# Interface substitutions in a minibinder against ester cyclase

Target, ester cyclase: MSTETSRRLVARFYDEVLNGRHLEVIDEIAAPDYLENDPLPGQGDGREGLHDRVSALVSALEPHFTVEDVIAEGDRIVVRWRHRGTHVGTFLGVPATGKAFDIAGIDIYRVAGDRLAEHWHVVDQLAMLAQLGLLPAPEGAAP

Starting minibinder: SRRRERRRGLRLFKRFKREFAEIKGDKQKAGVIVLLMWELFKRNPRAFLEFMEALEEELEKKGFEFTAEGVMEIDLREFLRMFLRYF

Predicted complex (target, then binder):
């Protein structure tokens, strides 16, 4: 119904929460029973799990998200973005590498009751691991 | 069933995640292994269980325990080679 509402929710999440570090905004824009389909290892349920996930990401990666496309139809929002940051803290059990990264990804949300209610994603994790120096060299590469 | 496989896989993953958190050595390798295990489990719990069975057999053959410490004895390149057969 309201694609304007959907686009506003997305702008608040990426600009205010992720880039601006205003995590309290999550309470305004996410449903209490927020359903995560692509959880981080050990992510808890609901909006509280989203809070913890965002807190971990912000503190460990110093992220900046650039939103490149937003497509809204019905109760679905698709966001294509770039995620730039520096691995300065422990993230998902991996101690800081000190290295910068710049990766692409897509988030998909379901909206209900003027709030983000459900989430899926695809993230270029291969690029991130490679840029952070966490993958072994290809077999047969010269030392 | 799929539900039983998912429950068994999640229990096994959580055990290993906890054990890898206690690794004192190469913590970056430990973290990467946890991420790889998680992605396989999410994608296909049955394949994750099959991978973990193959991993257990390889550790036993090498004389290591089926624990995070045992898995850390496998070179990351060899781990990835085994892993990709199931991913």
């Amino acid at each position: 119904m309201s694609t304007e509402t959907s686009r506003r929710l997305v702008a608040r999440f990426y600009d205010e929460v992720l880039n601006g570090r205003h995590l309290e905004v999550i309470d305004e824009i996410a449903a209490p029973d927020y359903l995560e389909n692509d959880p981080l290892p050990g992510q808890g349920d609901g909006r509280e799990g989203l809070h913890d996930r965002v807190s971990a990401l912000v503190s460990a990666l110093e992220p900046h998200f650039t939103v490149e496309d937003v497509i809204a139809e019905g109760d679905r929002i698709v966001v294509r973005w770039r995620h730039r940051g520096t691995h300065v803290g422990t993230f998902l059990g991996v101690p800081a590498t000190g290295k910068a990264f710049d990766i692409a990804g897509i988030d998909i949300y379901r909206v209900a009751g003027d709030r983000l209610a459900e989430h899926w994603h695809v993230v270029d994790q291969l690029a991130m691991l490679a840029q952070l120096g966490l993958l072994p060299a290809p077999e047969g590469a010269a030392p | 069933s799929r539900r039983r496989e998912r429950r068994r896989g999640l229990r096994l993953f959580k055990r290993f995640k906890r054990e890898f958190a206690e690794i004192k050595g190469d913590k970056q390798k430990a973290g990467v292994i946890v991420l790889l295990m998680w992605e396989l489990f999410k994608r296909n719990p049955r394949a994750f269980l099959e991978f973990m069975e193959a991993l257990e057999e390889e550790l036993e053959k090498k004389g290591f325990e089926f624990t995070a410490e045992g898995v850390m004895e496998i070179d990351l390149r060899e781990f990835l080679r085994m892993f990709l057969r199931y991913f």

All structures and binding outcomes described here are computed predictions rather than measurements.

## Binder helices 1 and 2 against the target loops

The K17F mutant is predicted to be a far worse binder than the starting design. In helix 1 of the binder, K17 rests against target P41, whereas with phenylalanine the binder has no reliably modelled position. Aromatic rings often pack well on proline, so the loss of lysine's polar tip or flexibility may matter, but there are no new contacts to confirm this. K17 stays.

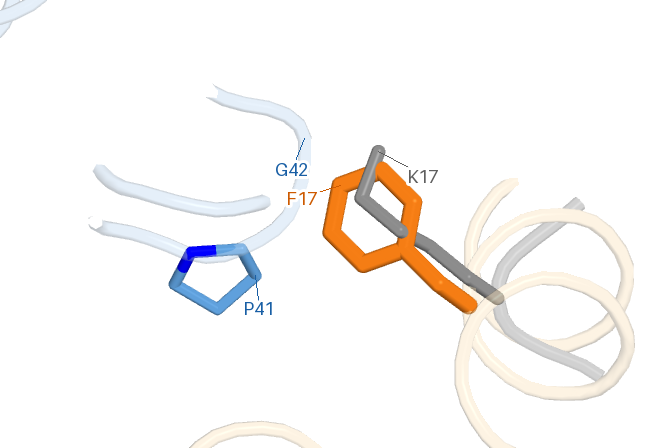
Binder substitution K17F near target P41 and G42, with the old side chain in gray, the new one in orange and target residues in blue. These views use one predicted model apiece and draw its polar contacts as dashes; only those that persist from model to model count as bonds in the text.

K42M, in helix 2 of the binder, favors predicted binding to the target. K42 forms a salt bridge with target D38, and methionine exchanges it for packing on the neighboring P39. An exposed salt bridge often yields little once both charges shed water, so a flexible nonpolar chain on the proline ring plausibly offers more. This mutant becomes the best design so far.

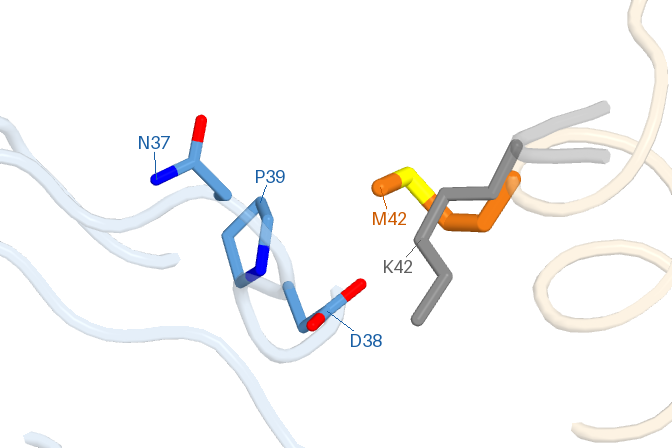
Binder substitution K42M beside target N37, D38 and P39.

Computed affinity following K27S/Q28Y turns out far lower than with K42M alone. Both original helix 2 residues lie against target P95, and binder Q28 also touches target L134 and hydrogen-bonds to the backbone of target A96. The mutant sits differently: S27 has no stable partner, while Y28 meets target A104 and D124 and bonds to the G105 backbone. These contacts apparently do not replace the original ones, and neither substitution is kept.

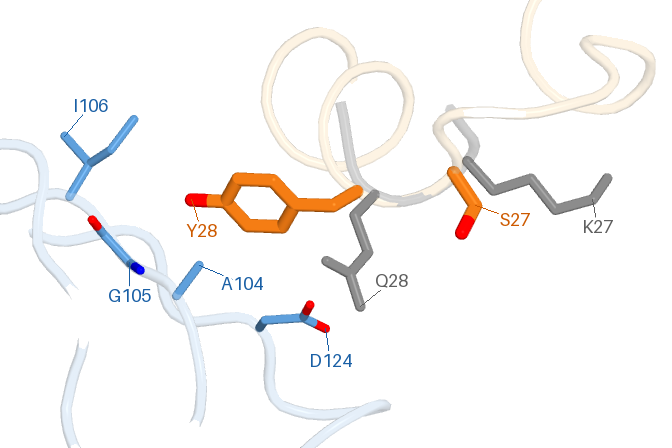
K27S/Q28Y with target A104, G105, I106 and D124, the old binder superimposed on the new pose.

Against the target, the L35F mutant is predicted to perform worse than the best design so far. Binder L35, in the middle of helix 2, packs against target L92. Phenylalanine preserves that contact and also reaches target Q125 and L129, so the contacts alone do not explain the decline. The larger, stiffer ring may fit less comfortably between the proteins, and leucine is retained.

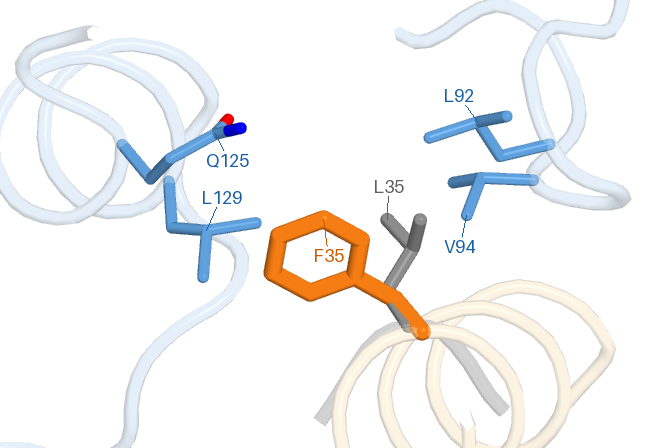
Binder substitution L35F among target L92, V94, Q125 and L129.

## Binder helices 2 and 5 and the target's C-terminal segment

L76I/R77Q is probably a neutral change in predicted binding. Both positions lie in binder helix 5, where I76 touches target P136 as leucine does. Q77 reproduces arginine's packing on target P136 and E139 and its hydrogen bond to the A137 backbone, suggesting that the positive charge is dispensable. Elsewhere, binder E39 gains contact with target Q125, and binder Q28 loses its bond to target A96. The pair is not carried forward.

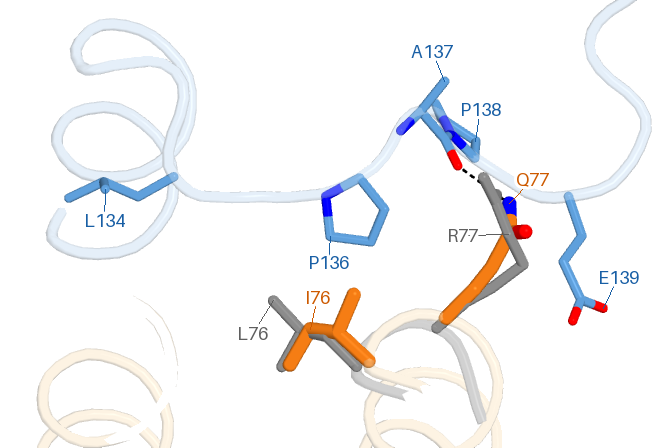
L76I/R77Q alongside target L134 and P136 to E139.

L35A/R77Y, spanning binder helices 2 and 5, strongly disfavors predicted binding. Beforehand, binder L35 covers target L92, and binder R77 engages target P136, A137 and E139; afterwards, the complex cannot be modelled with confidence. Alanine removes most of a hydrophobic side chain, while tyrosine puts a rigid ring where a flexible chain lay. Either could be responsible, and both are dropped.

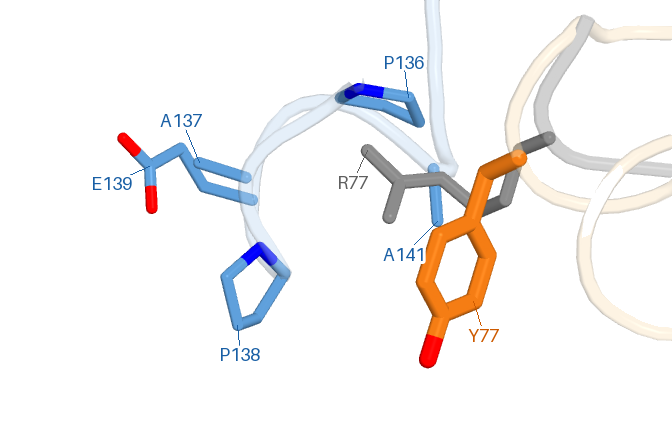
Binder substitution R77Y near target P136 to E139 and A141.

Predicted affinity after W38E is far lower than that of the best design so far. In binder helix 2, W38 spreads across target P39, L40 and P41 and hydrogen-bonds to the P39 backbone. With glutamate, no dependable binding arrangement emerges. Glutamate has neither the broad indole surface nor its NH donor, and it would bring negative charge near target D38. This single substitution points to W38 as an anchor, and it stays.

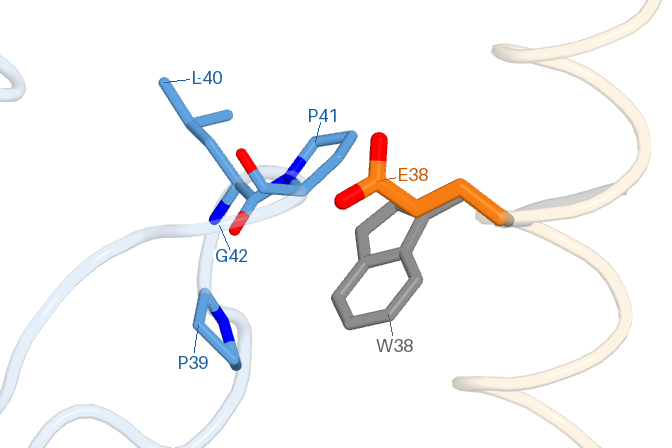
W38E with target P39, L40, P41 and G42, the mutant overlaid on the earlier design's pose.

The Q28E/L36F mutant fares far worse in the prediction than the best design so far. In helix 2, binder Q28 contacts target P95, A96 and L134, while binder L36 only grazes target L129. The mutant's placement on the target is uncertain. Glutamate lacks glutamine's amide donor and would put a charge against nonpolar residues, and phenylalanine may crowd the interface. Their effects cannot be separated, and neither is adopted.

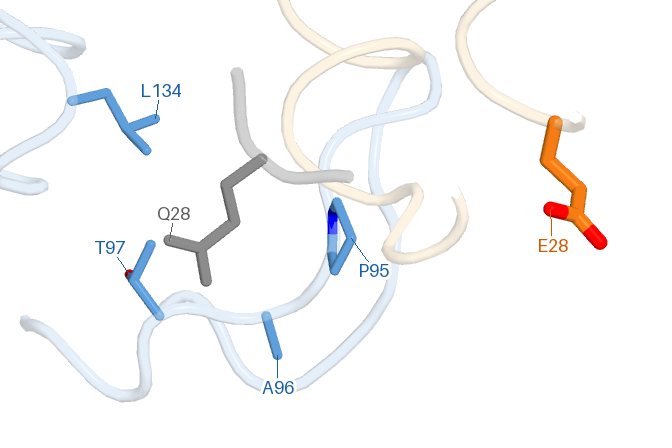
Q28E with target P95, A96, T97 and L134, the mutant overlaid on the earlier design's pose.

G31Q/R81H is expected to give a far worse binder. Binder G31, in helix 2, lightly brushes target L92, G93 and V94, and binder R81, in helix 5, forms a salt bridge with target E139. In the mutant the binder shifts: Q31 skims target D124, and H81 packs against target I71 and hydrogen-bonds to target E73. Binder K27 and Q28 leave target P95, and the bond to target A96 disappears. Glycine may be what lets helix 2 approach this loop closely. The pair is discarded.

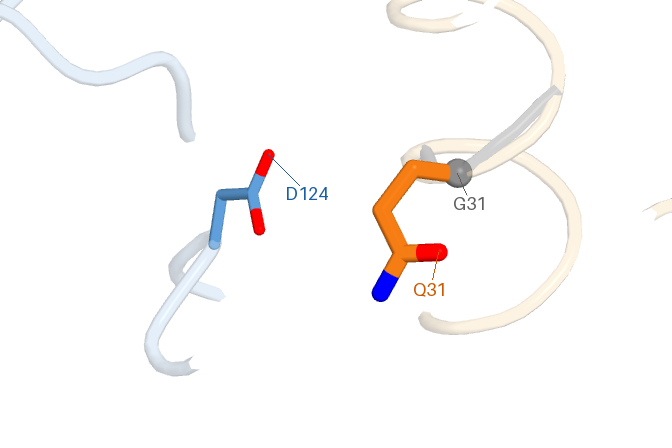
G31Q near target D124, the old binder superimposed on the new pose.

Within binder helix 2, V34S/M42R weighs heavily against modelled binding. Neither valine nor serine at position 34 makes a lasting target contact. Where M42 lies on target P39, arginine touches both D38 and P39 and restores the salt bridge to D38, but binder F13 loses target P41. The result agrees with the earlier preference for methionine over lysine, although serine could also weaken the helix or the binder's internal packing. V34 and M42 remain.

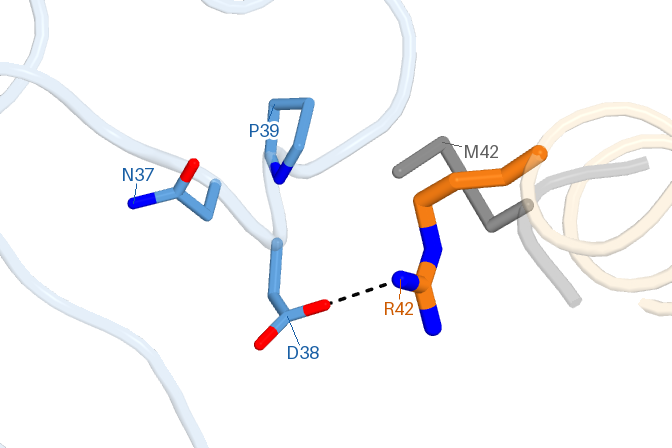
Binder substitution M42R beside target N37, D38 and P39.

Computed affinity following R81F is essentially unchanged. The salt bridge from binder helix 5 to target E139 disappears, and phenylalanine finds no consistent partner. Binder Q28 also loses its hydrogen bond to target A96. Both polar interactions therefore seem to contribute little, and the best design so far still carries only K42M.

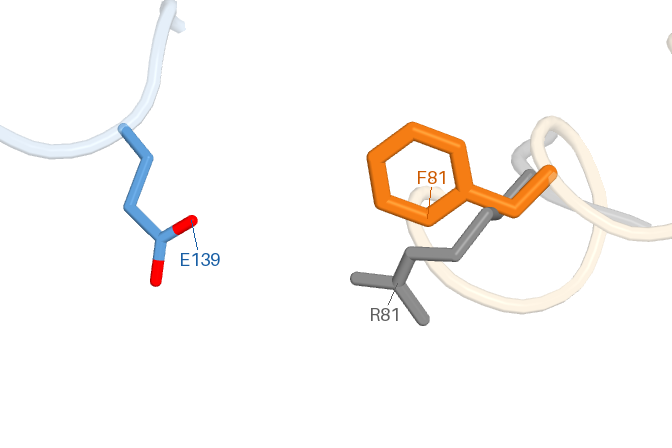
Binder substitution R81F near target E139.

Against the target, G31M/R81K is modelled as far worse than the best design so far. M31 loses glycine's light contact with target L92 to V94, K81 loses the salt bridge to target E139, and neither settles on another partner. The binder again shifts, breaking the contacts of its K27 and Q28 with the target's P95 and A96 loop. Because R81F gives up the same salt bridge harmlessly, bulk at position 31 is the likelier cause. Neither substitution is retained.

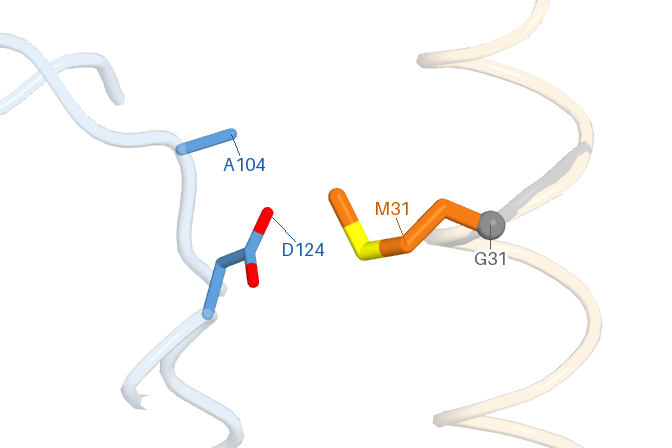
G31M with target A104 and D124, the old binder superimposed on the new pose.

R77H/R81K, in binder helix 5, is probably neutral for predicted binding. H77 stays against target P136 but lacks arginine's contact with target E139 and its hydrogen bond to the A137 backbone. K81 does not maintain the salt bridge, while binder E39 picks up target Q125. Packing on target P136 thus appears to matter more than the surrounding polar contacts. The pair is not kept, but the tolerance of K81 here further implicates G31M in the preceding mutant.

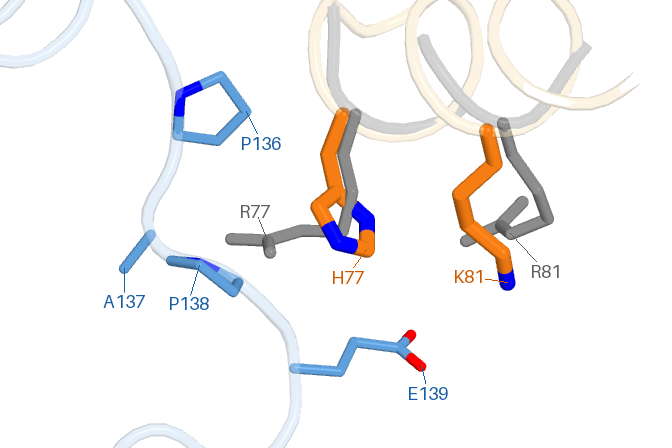
R77H/R81K alongside target P136, A137, P138 and E139.

## Around target prolines P95, P41 and P136

K27H/Q28G, near the start of binder helix 2, strongly disfavors computed binding. The original pair covers target P95, with Q28 extending to target A96 and L134, whereas the mutant has no well-defined position on the target. Glycine removes the side chain at position 28 and tends to loosen helices, and histidine lacks lysine's long aliphatic stem. Either loss could contribute, and both original residues stay.

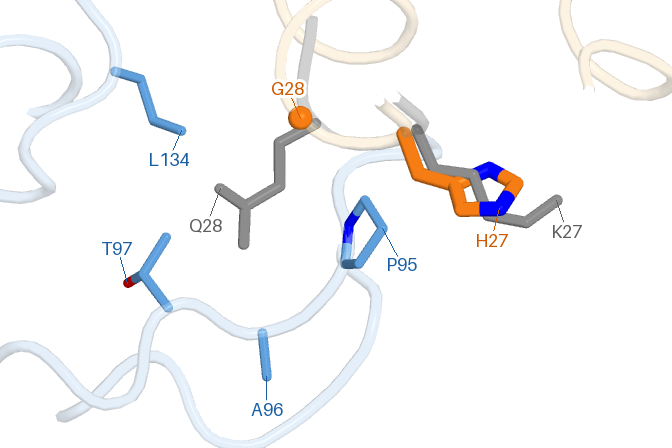
K27H/Q28G with target P95, A96, T97 and L134, the mutant overlaid on the earlier design's pose.

Predicted affinity following K17Y/F87Y turns out higher. In binder helix 1, Y17 keeps the contact with target P41. At the binder's C-terminus, Y87 packs against target L126, where F87 has no persistent contact. Binder L36 and E39 gain target L129 and Q125, respectively, while binder Q28 lets go of target P95 and A96.

Given the K17F result, a ring at position 17 is not sufficient. Tyrosine's hydroxyl may preserve a useful polar tip, or the benefit may come mainly from Y87. Both substitutions join K42M in the best design so far.

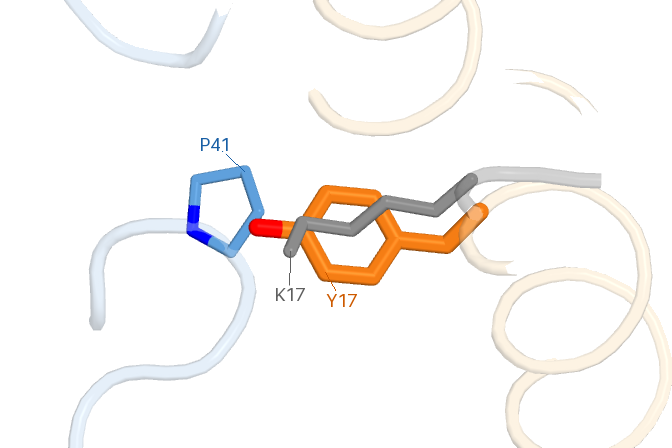
Binder substitution K17Y beside target P41.

The F13Y/K27W mutant is predicted to perform far worse than this updated design. Binder F13, in helix 1, rests on target P41, and binder K27, in helix 2, on target P95; after substitution, no trustworthy arrangement is found. A hydroxyl at position 13 may be costly to bury, or tryptophan may be too bulky beside target P95. The mutant does not distinguish these possibilities and is set aside.

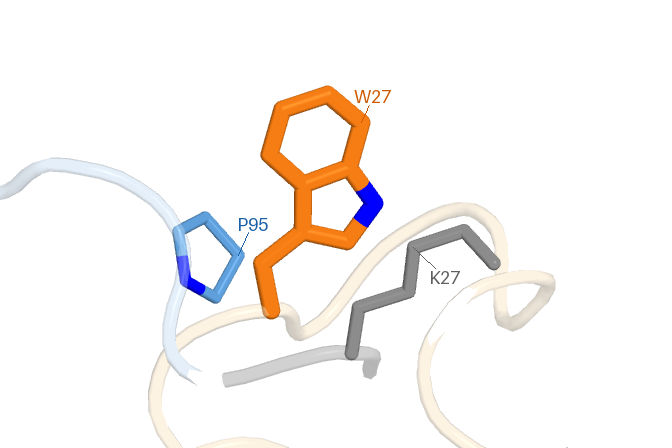
Binder substitution K27W beside target P95.

L76Y/L80V is predicted to give a better binder than the best design so far. Both helix 5 positions still pack against target P136, and Y76 adds a hydrogen bond to the backbone of target L134, which a leucine side chain cannot form. In helix 2, binder V32 and L35 gain target V94, while binder L36 loses target L129. The larger tyrosine and smaller valine may together let the binder seat more favorably, though neither is tested alone. Both are carried forward.

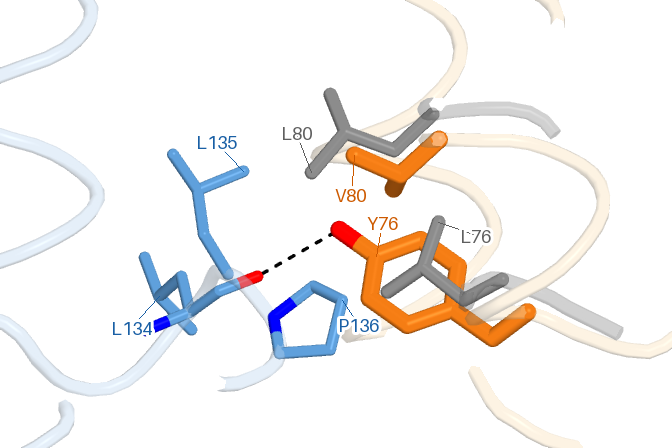
L76Y/L80V alongside target L134, L135 and P136.

## The interface as a whole

The best design overall carries K17Y/K42M/L76Y/L80V/F87Y. It is predicted to bind far better than the starting design, and its interface is modelled with confidence.

Final sequence: SRRRERRRGLRLFKRFYREFAEIKGDKQKAGVIVLLMWELFMRNPRAFLEFMEALEEELEKKGFEFTAEGVMEIDYREFVRMFLRYY

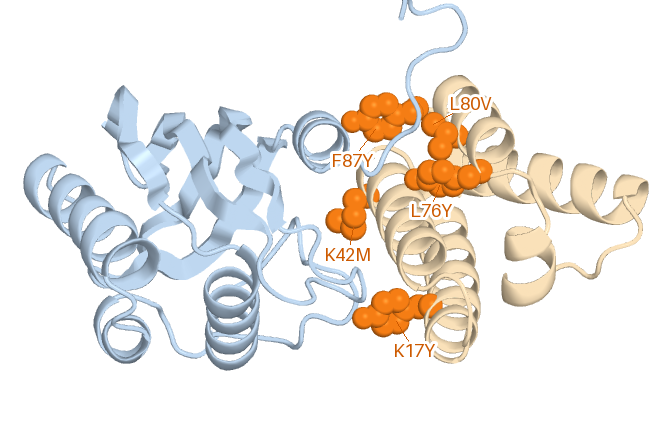
The whole final complex, with the target in pale blue, the binder in pale orange and side chains that differ from the start as orange spheres.

The predictions favor a binder that covers the prolines and aliphatic residues of this target's loops and adds hydrogen bonds to their backbone. At the target loop from D38 to P41, binder W38 supplies both a broad ring and a donor. It is flanked by binder F13 and Y17 on target P41, and by an uncharged, flexible M42 on target D38 and P39.

Along target L92 to P95, the favored helix 2 face has aliphatic residues at binder positions 32 and 35 and glycine at 31. Binder K27 lies on target P95, binder Q28 and V32 on target L134, and binder L36 on target L135. Every mutant that alters position 27 or 28 fares far worse, although each carries two substitutions.

Around target P136, the predictions favor binder Y76, which bonds to the target backbone, paired with a compact V80. Binder position 77 maintains its packing as arginine, glutamine or histidine, and position 81 appears to need no salt bridge. Binder Y87, favored together with Y17, extends the interface to target L126.

The predictions argue against an acidic replacement for binder W38, long side chains at position 31, and phenylalanine at 17 or 35. They also give no reason to pursue salt bridges with target D38 or E139 at the expense of well-fitted nonpolar packing.